Biochemist: A tryptophan sits on one strand of the site we are looking at, on a GRAM domain-containing protein from Curtobacterium.

The target sequence is MGLGDAETVLARKNANFVIDEAAADAGLVRSIAAPGRFGMRRHEAAGGRLTLTPAVLWFRAHPFNVVRPTFGIPLDSIAELHDTSRNVSRQMQVVLQDGQRLTFVIWGVRAFIERIDQARAAL

The starting binder, a nanobody, is QWQLVESGGGLVQAGGSLRLSCTASGFTVSDALMGWYRQTAGNEREWVAFITRRGSTYYADSVKGRFTISRDNAKNTVYLQMNSLKPEDTAVYYCAALRAGEFYESWGQGTPVTVSS

The two are predicted to dock like this:
């Protein structure tokens, strides 16, 4: 068995996915870890990796996380990308065309947004 | 509730052509990112092509100029036209869908393609 390329990778970045009410409403959070049910609030996060392909922004969570293992955001479903960083917390918010908002903590927010925008423009 | 059914695979000589079809039920193909992947034994699935909801098409470098993805909304079907086939194109080809507002792909069962030398 060898490692094969599953998709063309344009960029890859370690990320923490912010587990908030929007994430739970999107069905991305396992029920036992839903915000507000276990003494945790909207600022809990799941570690993982973002992978940008020509059509999808994939997030793969590490195995113990409270989110499902892998989910994808179609690039043509993205309405806006925002740098919502505060102080030392580097945050990117992904606003979907249906109004959903997903938040990731990453290094190099502006540079990564530029990569995503380049991929979206090529759609 | 969703189903994707691939067809059109088979045995073909190098340099030949095949057209794969993927018919969806339970959703409209123009409401989803539709794509083709392929898998050889012992390897992970490799992306081949996708077509966006707006109709833009994209291809892996290994198939550019040889393969064409298209969509027929009246038949709720996505096609992969594969021309100038090479033995390295031998694989099981899978149709996949990712709908807006959903975050997990739906997959077909796969259709095998064998390209002989």
């Amino acid at each position: 068995m060898g490692l094969g390329d599953a998709e063309t990778v344009l960029a890859r970045k370690n990320a923490n996915f912010v587990i908030d009410e929007a994430a739970a409403d999107a069905g991305l959070v396992r029920s036992i870890a839903a915000p507000g049910r276990f003494g945790m609030r909207r600022h809990e996060a799941a570690g993982g990796r973002l992978t940008l392909t020509p059509a999808v922004l994939w997030f793969r969570a590490h195995p113990f996380n409270v989110v499902r293992p892998t989910f994808g955001i179609p690039l043509d479903s993205i309405a806006e990308l925002h740098d919502t960083s505060r102080n030392v917390s580097r945050q990117m918010q992904v606003v979907l065309q249906d109004g959903q908002r997903l938040t990731f903590v990453i290094w190099g927010v502006r540079a990564f947004i530029e990569r995503i925008d380049q991929a979206r423009a090529a759609l | 509730q969703w189903q994707l059914v691939e067809s059109g695979g088979g045995l073909v000589q190098a340099g030949g052509s095949l057209r794969l079809s993927c018919t969806a039920s339970g959703f409209t193909v123009s409401d989803a990112l539709m794509g083709w992947y392929r898998q050889t034994a012992g390897n992970e699935r490799e992306w081949v092509a996708f077509i966006t909801r707006r109709g833009s098409t994209y291809y892996a470098d290994s198939v550019k100029g040889r393969f064409t993805i298209s969509r027929d909304n009246a038949k709720n079907t996505v096609y992969l036209q594969m021309n100038s086939l090479k033995p390295e194109d031998t694989a099981v080809y899978y149709c996949a869908a990712l709908r807006a507002g959903e975050f997990y792909e739906s997959w077909g069962q796969g259709t095998p393609v064998t390209v002989s030398s």

How should I read the candidates?

Structural biologist: Every structure and every shift in binding comes from a computer model's assessment of the interface, not from measurement. Each candidate alters the current lead, initially the starting nanobody, and is compared with it. Numbering is sequential, not by an antibody scheme.

Biochemist: Thr52Lys changes a CDR2 residue that only grazes the target's Asp76 and Leu123. Is this variant a stronger binder?

Structural biologist: No, it is predicted to bind about as well, so threonine stays. The lysine hydrogen-bonds to the backbone of target Pro54 and lies against Ala55 and Leu123, while binder Trp47 picks up target Leu3. Those extra contacts bring no evident benefit.

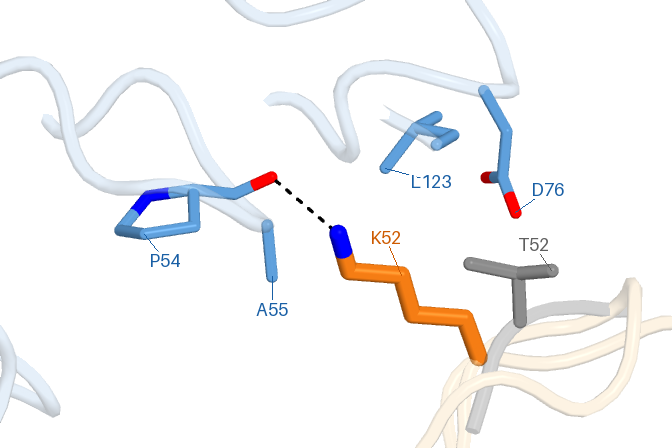
Thr52Lys, with the old side chain gray, the new one orange, and target Pro54, Ala55, Asp76 and Leu123 blue. These views use one predicted model apiece and draw its polar contacts as dashes; only those that persist from model to model count as bonds in the text.

Biochemist: Binder Phe50 rests on target Ala55, and Glu105 in CDR3 on that tryptophan, target Trp58. How does Phe50Asn/Glu105Asp affect the thermodynamic favourability of binding?

Structural biologist: It goes down in the prediction, and no reliable pose emerges. Both replacements are smaller and polar, so either may cover its nonpolar partner less well.

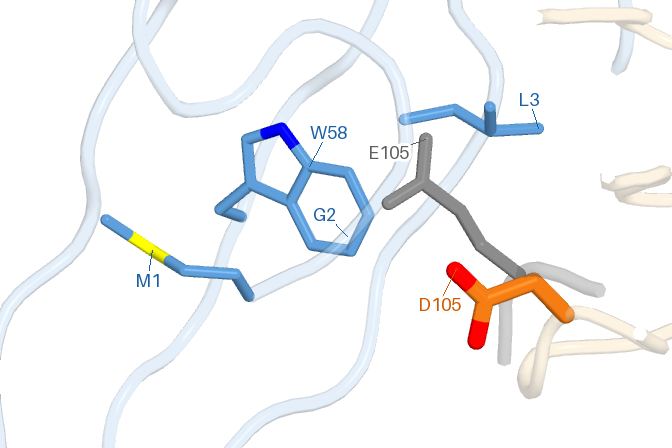
Glu105Asp, with target Leu3 and Trp58.

Biochemist: Binder Arg53 forms a salt bridge with target Asp76 and hydrogen-bonds to its backbone. Leu98 in CDR3 touches target Val56, Gly72 and Pro74. Does Arg53Lys/Leu98Thr improve or worsen binding?

Structural biologist: It worsens predicted binding, leaving the new contacts uncertain. Lysine keeps the charge but lacks arginine's spread of hydrogen-bond donors, and threonine offers less nonpolar surface than leucine. Either could matter.

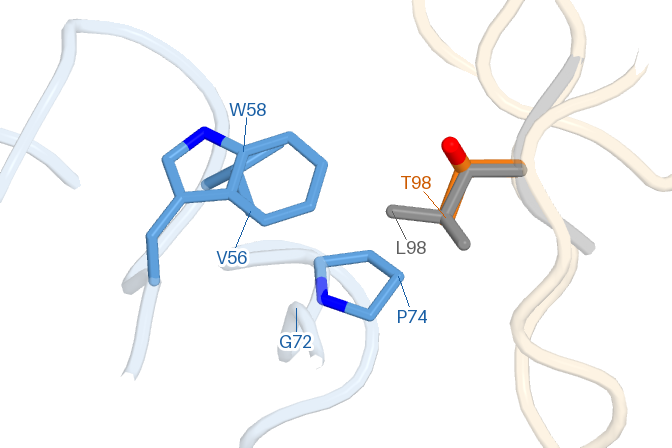
Leu98Thr laid onto the earlier design's pose, with target Val56, Gly72 and Pro74.

Biochemist: Phe103 in CDR3 nestles among target Ala26, Leu28, Phe71, Ile73, Leu96, Gln100 and Leu102, its backbone hydrogen-bonded to that of Gly72. Would you sort Phe103Trp under stronger binder, weaker binder or no change?

Structural biologist: Weaker binder, according to the model, which cannot place it confidently. This lone change keeps an aromatic ring, so I infer that the largely hydrophobic pocket is selective about size or shape.

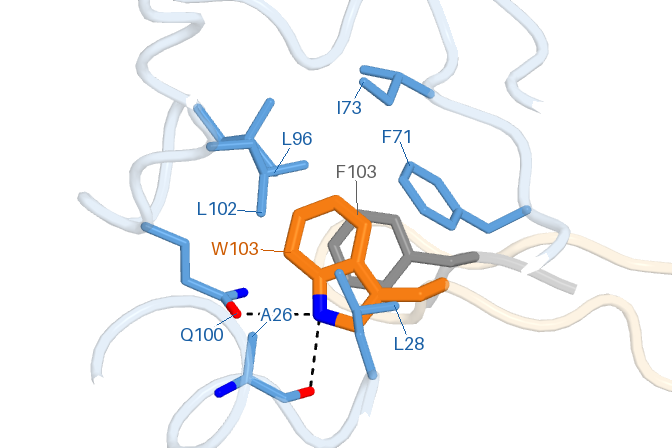
Phe103Trp, with target Leu28, Phe71, Ile73 and Leu96.

Biochemist: Leu98Arg/Phe103Arg replaces the leucine beside target Val56 and the phenylalanine in that pocket. Is this a stronger binder?

Structural biologist: No, it is predicted to be weaker, with no dependable pose. Putting charges against two nonpolar surfaces probably costs hydration without enough in return.

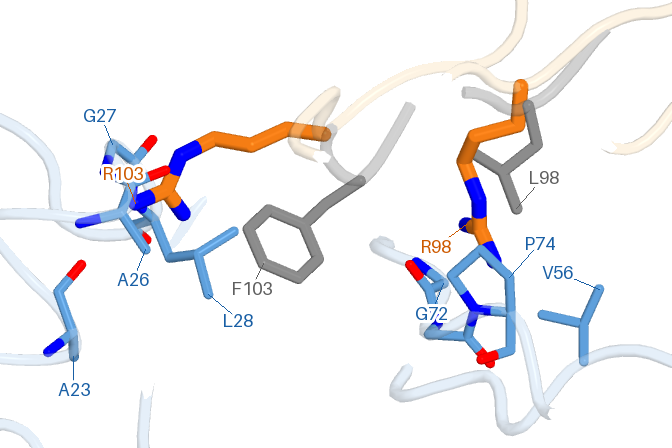
Leu98Arg/Phe103Arg laid onto the earlier design's pose, with target Leu28, Val56, Ile73 and Pro74.

Biochemist: Binder Tyr104 lies against target Leu28, Arg68, Thr70 and Phe71. What does Tyr104Glu do to the favourability of binding?

Structural biologist: Computed favourability falls, and the pose is unresolved. Glutamate could in principle pair with target Arg68, but the broad surface of the tyrosine ring seems to be worth more.

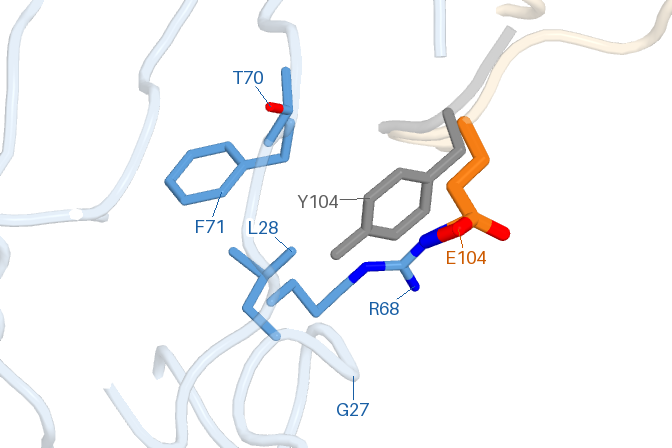
Tyr104Glu, with target Leu28, Arg68, Thr70 and Phe71.

Biochemist: Ser56 in CDR2 just brushes the target's last residue, Leu123. Can you tell me whether Ser56Trp helps or hurts?

Structural biologist: It hurts modelled binding. There may be too little room for an indole, although without a trustworthy pose that is a guess.

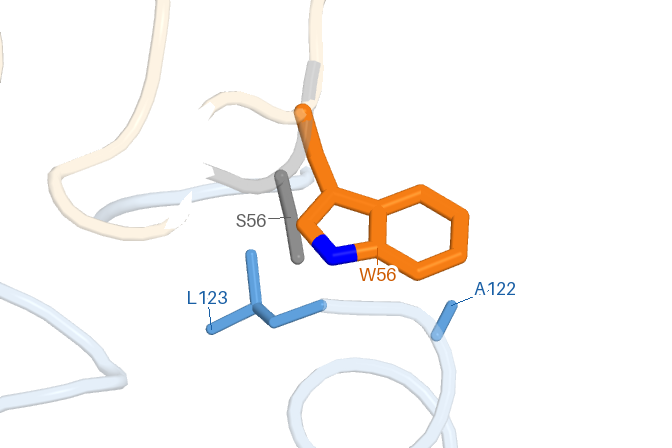
Ser56Trp, with target Ala122 and Leu123.

Biochemist: Arg53Val/Phe103Gln changes the binder's partner for target Asp76 along with its pocket residue. Stronger, weaker or no change?

Structural biologist: Weaker, the model says, with no settled arrangement. Valine cannot form the salt bridge, and glutamine is rather polar for that pocket, but their effects cannot be separated.

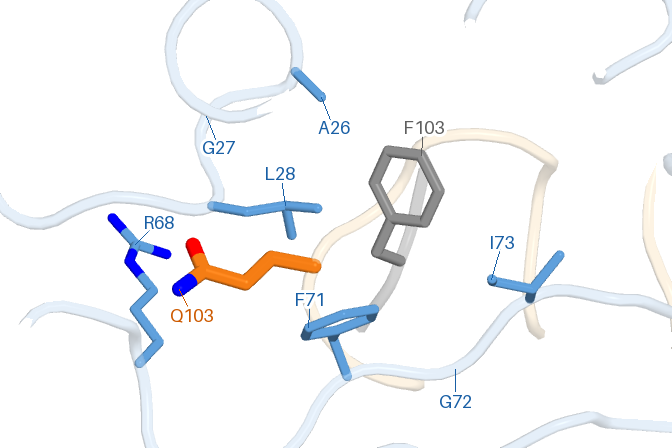
Phe103Gln laid onto the earlier design's pose, with target Ala26, Leu28, Phe71 and Ile73.

Biochemist: Binder Ser56 skims target Leu123, and binder Glu102 skims target Gly72 and Pro74. Does Ser56Ile/Glu102Arg bind more strongly?

Structural biologist: No, it is expected to bind more weakly, and its placement is unclear. Added bulk or the charge reversal might be responsible; such faint original contacts don't explain it.

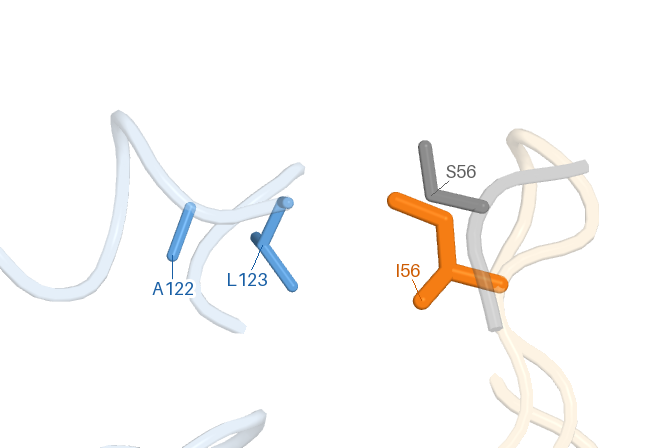
Ser56Ile, with target Ala122 and Leu123.

Biochemist: Phe50Val/Glu105Phe alters the residues facing target Ala55 and Trp58. How is the favourability of binding affected?

Structural biologist: It is predicted to drop, with no convincing pose. Valine may be too short to replace the ring at binder position 50, or a new ring may fit poorly beside the target's tryptophan.

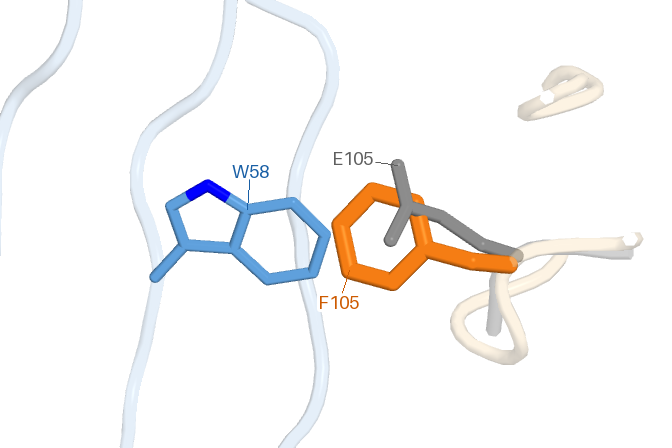
Glu105Phe laid onto the earlier design's pose, with target Trp58.

Biochemist: Phe50Tyr changes only the ring resting on target Ala55. Does that improve or worsen binding?

Structural biologist: It improves predicted binding, and this candidate becomes the current lead. Tyrosine keeps target Ala55 and also reaches Val56. The hydroxyl probably extends the side chain's reach while preserving the ring's packing.

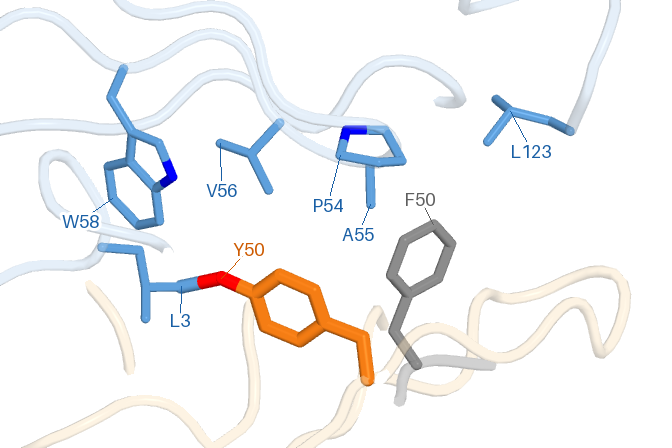
Phe50Tyr, with target Pro54, Ala55, Val56 and Trp58.

Biochemist: Leu33 in CDR1 also touches target Ala55, and binder Phe103 still fills the pocket. Which bin takes Leu33Val/Phe103Lys: stronger, weaker or unchanged?

Structural biologist: Much weaker in the prediction, with no contacts I can trust. Burying lysine's charge is a likely penalty, though shortening the leucine may contribute.

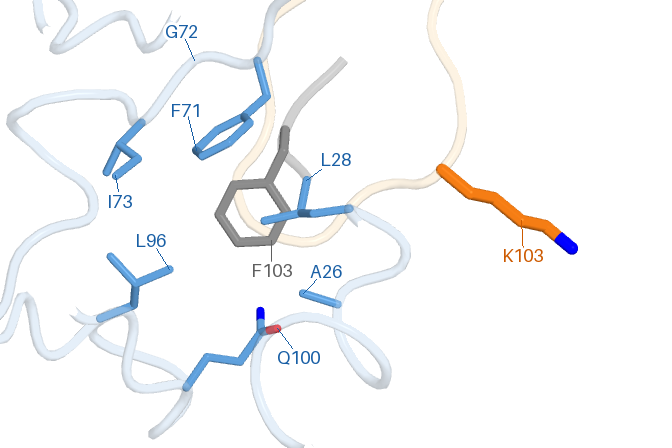
Phe103Lys laid onto the earlier design's pose, with target Leu28, Phe71, Ile73 and Leu96.

Biochemist: Tyr50Phe/Phe103Arg restores the original ring near target Ala55 and Val56, and swaps the pocket residue for arginine. Is it a stronger binder?

Structural biologist: No, it is computed to be far weaker and has no clear pose. It gives up the tyrosine's advantage, and arginine probably suits the hydrophobic pocket poorly.

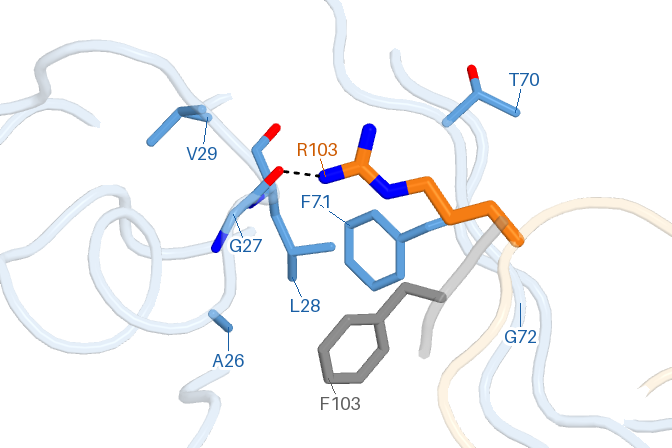
Phe103Arg, with target Ala26, Leu28, Phe71 and Gly72.

Biochemist: Gly101 in CDR3 scarcely meets target Asp98 and Gln100, while binder Glu105 now touches target Leu3 and Trp58. How does favourability respond to Gly101Arg/Glu105Tyr?

Structural biologist: It falls sharply in the model, leaving the geometry uncertain. Glycine may permit a loop shape that arginine resists, or tyrosine may be too bulky beside the tryptophan.

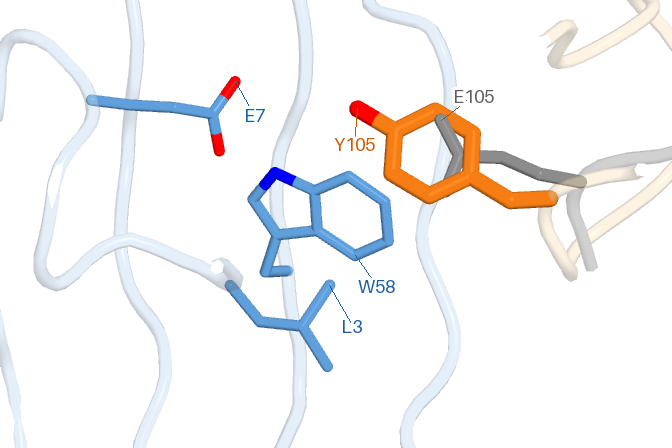
Glu105Tyr, with target Leu3, Glu7 and Trp58.

Biochemist: The binder's Tyr58 in CDR2 leans on target Pro54, and its Glu105 on target Leu3 and Trp58. Does Tyr58Val/Glu105Ile improve or worsen binding?

Structural biologist: It greatly improves predicted binding, so both changes join Tyr50 in the current lead. Valine still touches target Pro54, and isoleucine keeps Trp58 but not Leu3. Binder Leu33 gains target Pro74, while binder Thr52 and Ser56 settle against target Leu123. Isoleucine may suit the indole better than a charge or a large ring does, and valine may let CDR2 sit closer. Neither change appears alone, so the credit belongs to the pair.

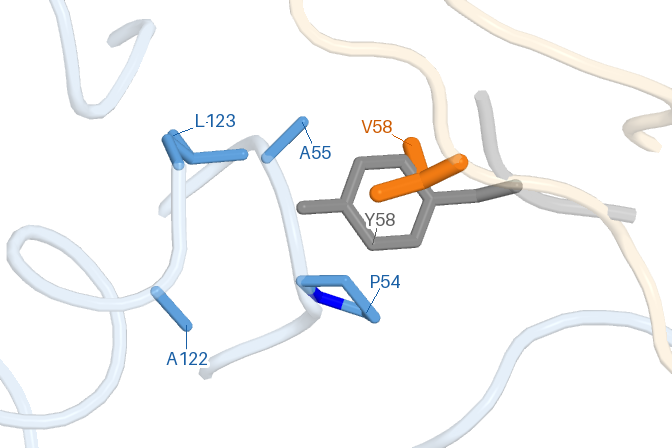
Tyr58Val, with target Pro54, Ala55 and Leu123.

Biochemist: Binder Leu33 now spans target Ala55 and Pro74, with binder Phe103 in its pocket. Is Leu33Phe/Phe103Met classed as stronger, weaker or unchanged?

Structural biologist: Far weaker, as modelled, and without a secure pose. Methionine is hydrophobic but lacks a flat, rigid ring, and the new phenylalanine could crowd CDR1's contacts.

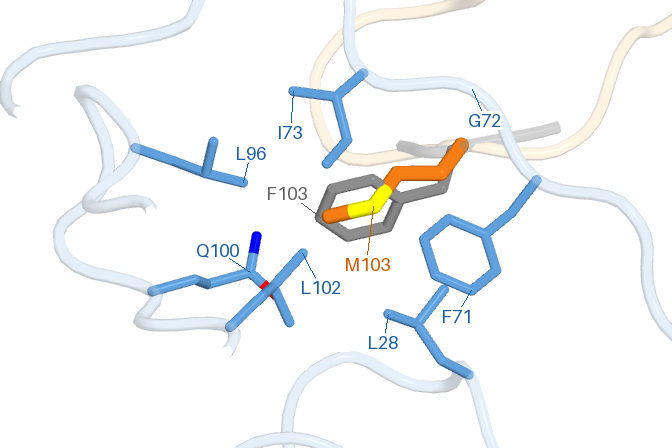
Phe103Met, with target Leu28, Phe71, Ile73 and Leu102.

Biochemist: Tyr50Thr/Phe103Met pairs the same pocket change with a swap of the ring on target Ala55 and Val56. Is this one stronger?

Structural biologist: No, predicted binding is much weaker, and the new contacts are unreliable. Losing either ring could loosen the packing, so methionine alone cannot be blamed.

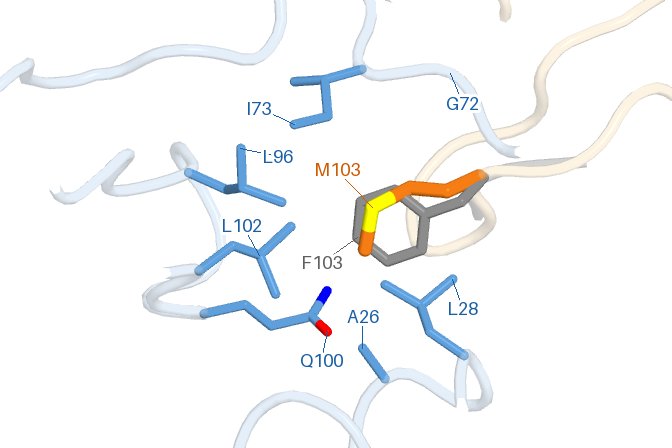
Phe103Met, with target Ala26, Leu28, Ile73 and Leu96.

Biochemist: Which design comes out best overall?

Structural biologist: The one carrying Phe50Tyr/Tyr58Val/Glu105Ile. It is predicted to bind far better than the starting nanobody, with moderate confidence in the modelled interface.

Its sequence is QWQLVESGGGLVQAGGSLRLSCTASGFTVSDALMGWYRQTAGNEREWVAYITRRGSTVYADSVKGRFTISRDNAKNTVYLQMNSLKPEDTAVYYCAALRAGEFYISWGQGTPVTVSS

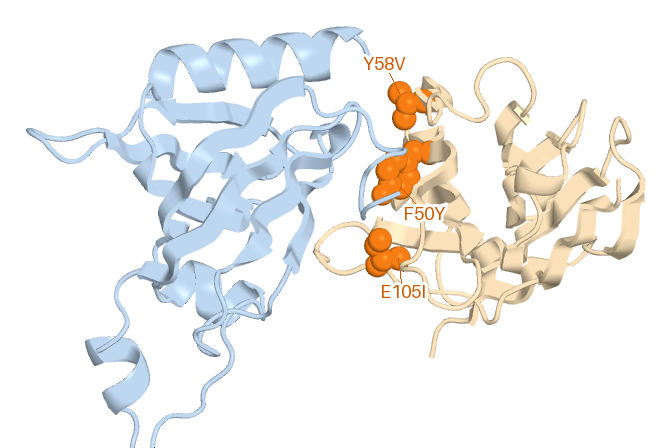
The whole final complex, with the target pale blue, the binder pale orange and the Phe50Tyr/Tyr58Val/Glu105Ile side chains as orange spheres.

Biochemist: What does this target want from a binder?

Structural biologist: The predictions favor closely fitted, mostly nonpolar side chains. In CDR3, that means Phe103 in the pocket with its backbone bonded to target Gly72, Tyr104 against target Leu28 and Phe71, and Leu98 against target Val56 and Pro74. Binder Tyr50 is preferred to phenylalanine over target Ala55 and Val56. The binder's branched Ile105 and Val58 are favored as a pair, facing target Trp58 and Pro54 respectively. Binder Leu33 adds packing and Arg53 supplies a salt bridge to target Asp76, although the case for those two, as for binder Leu98, rests on contacts and paired changes.

On the binder, the clearest things to avoid are tryptophan at 103 or 56 and glutamate at 104. Paired changes also argue, less directly, against small side chains at 50, aromatic rings at 105 and polar or charged residues at 98 or 103. Every candidate that replaces Phe103 is predicted to bind more weakly, so that ring is the first thing to keep.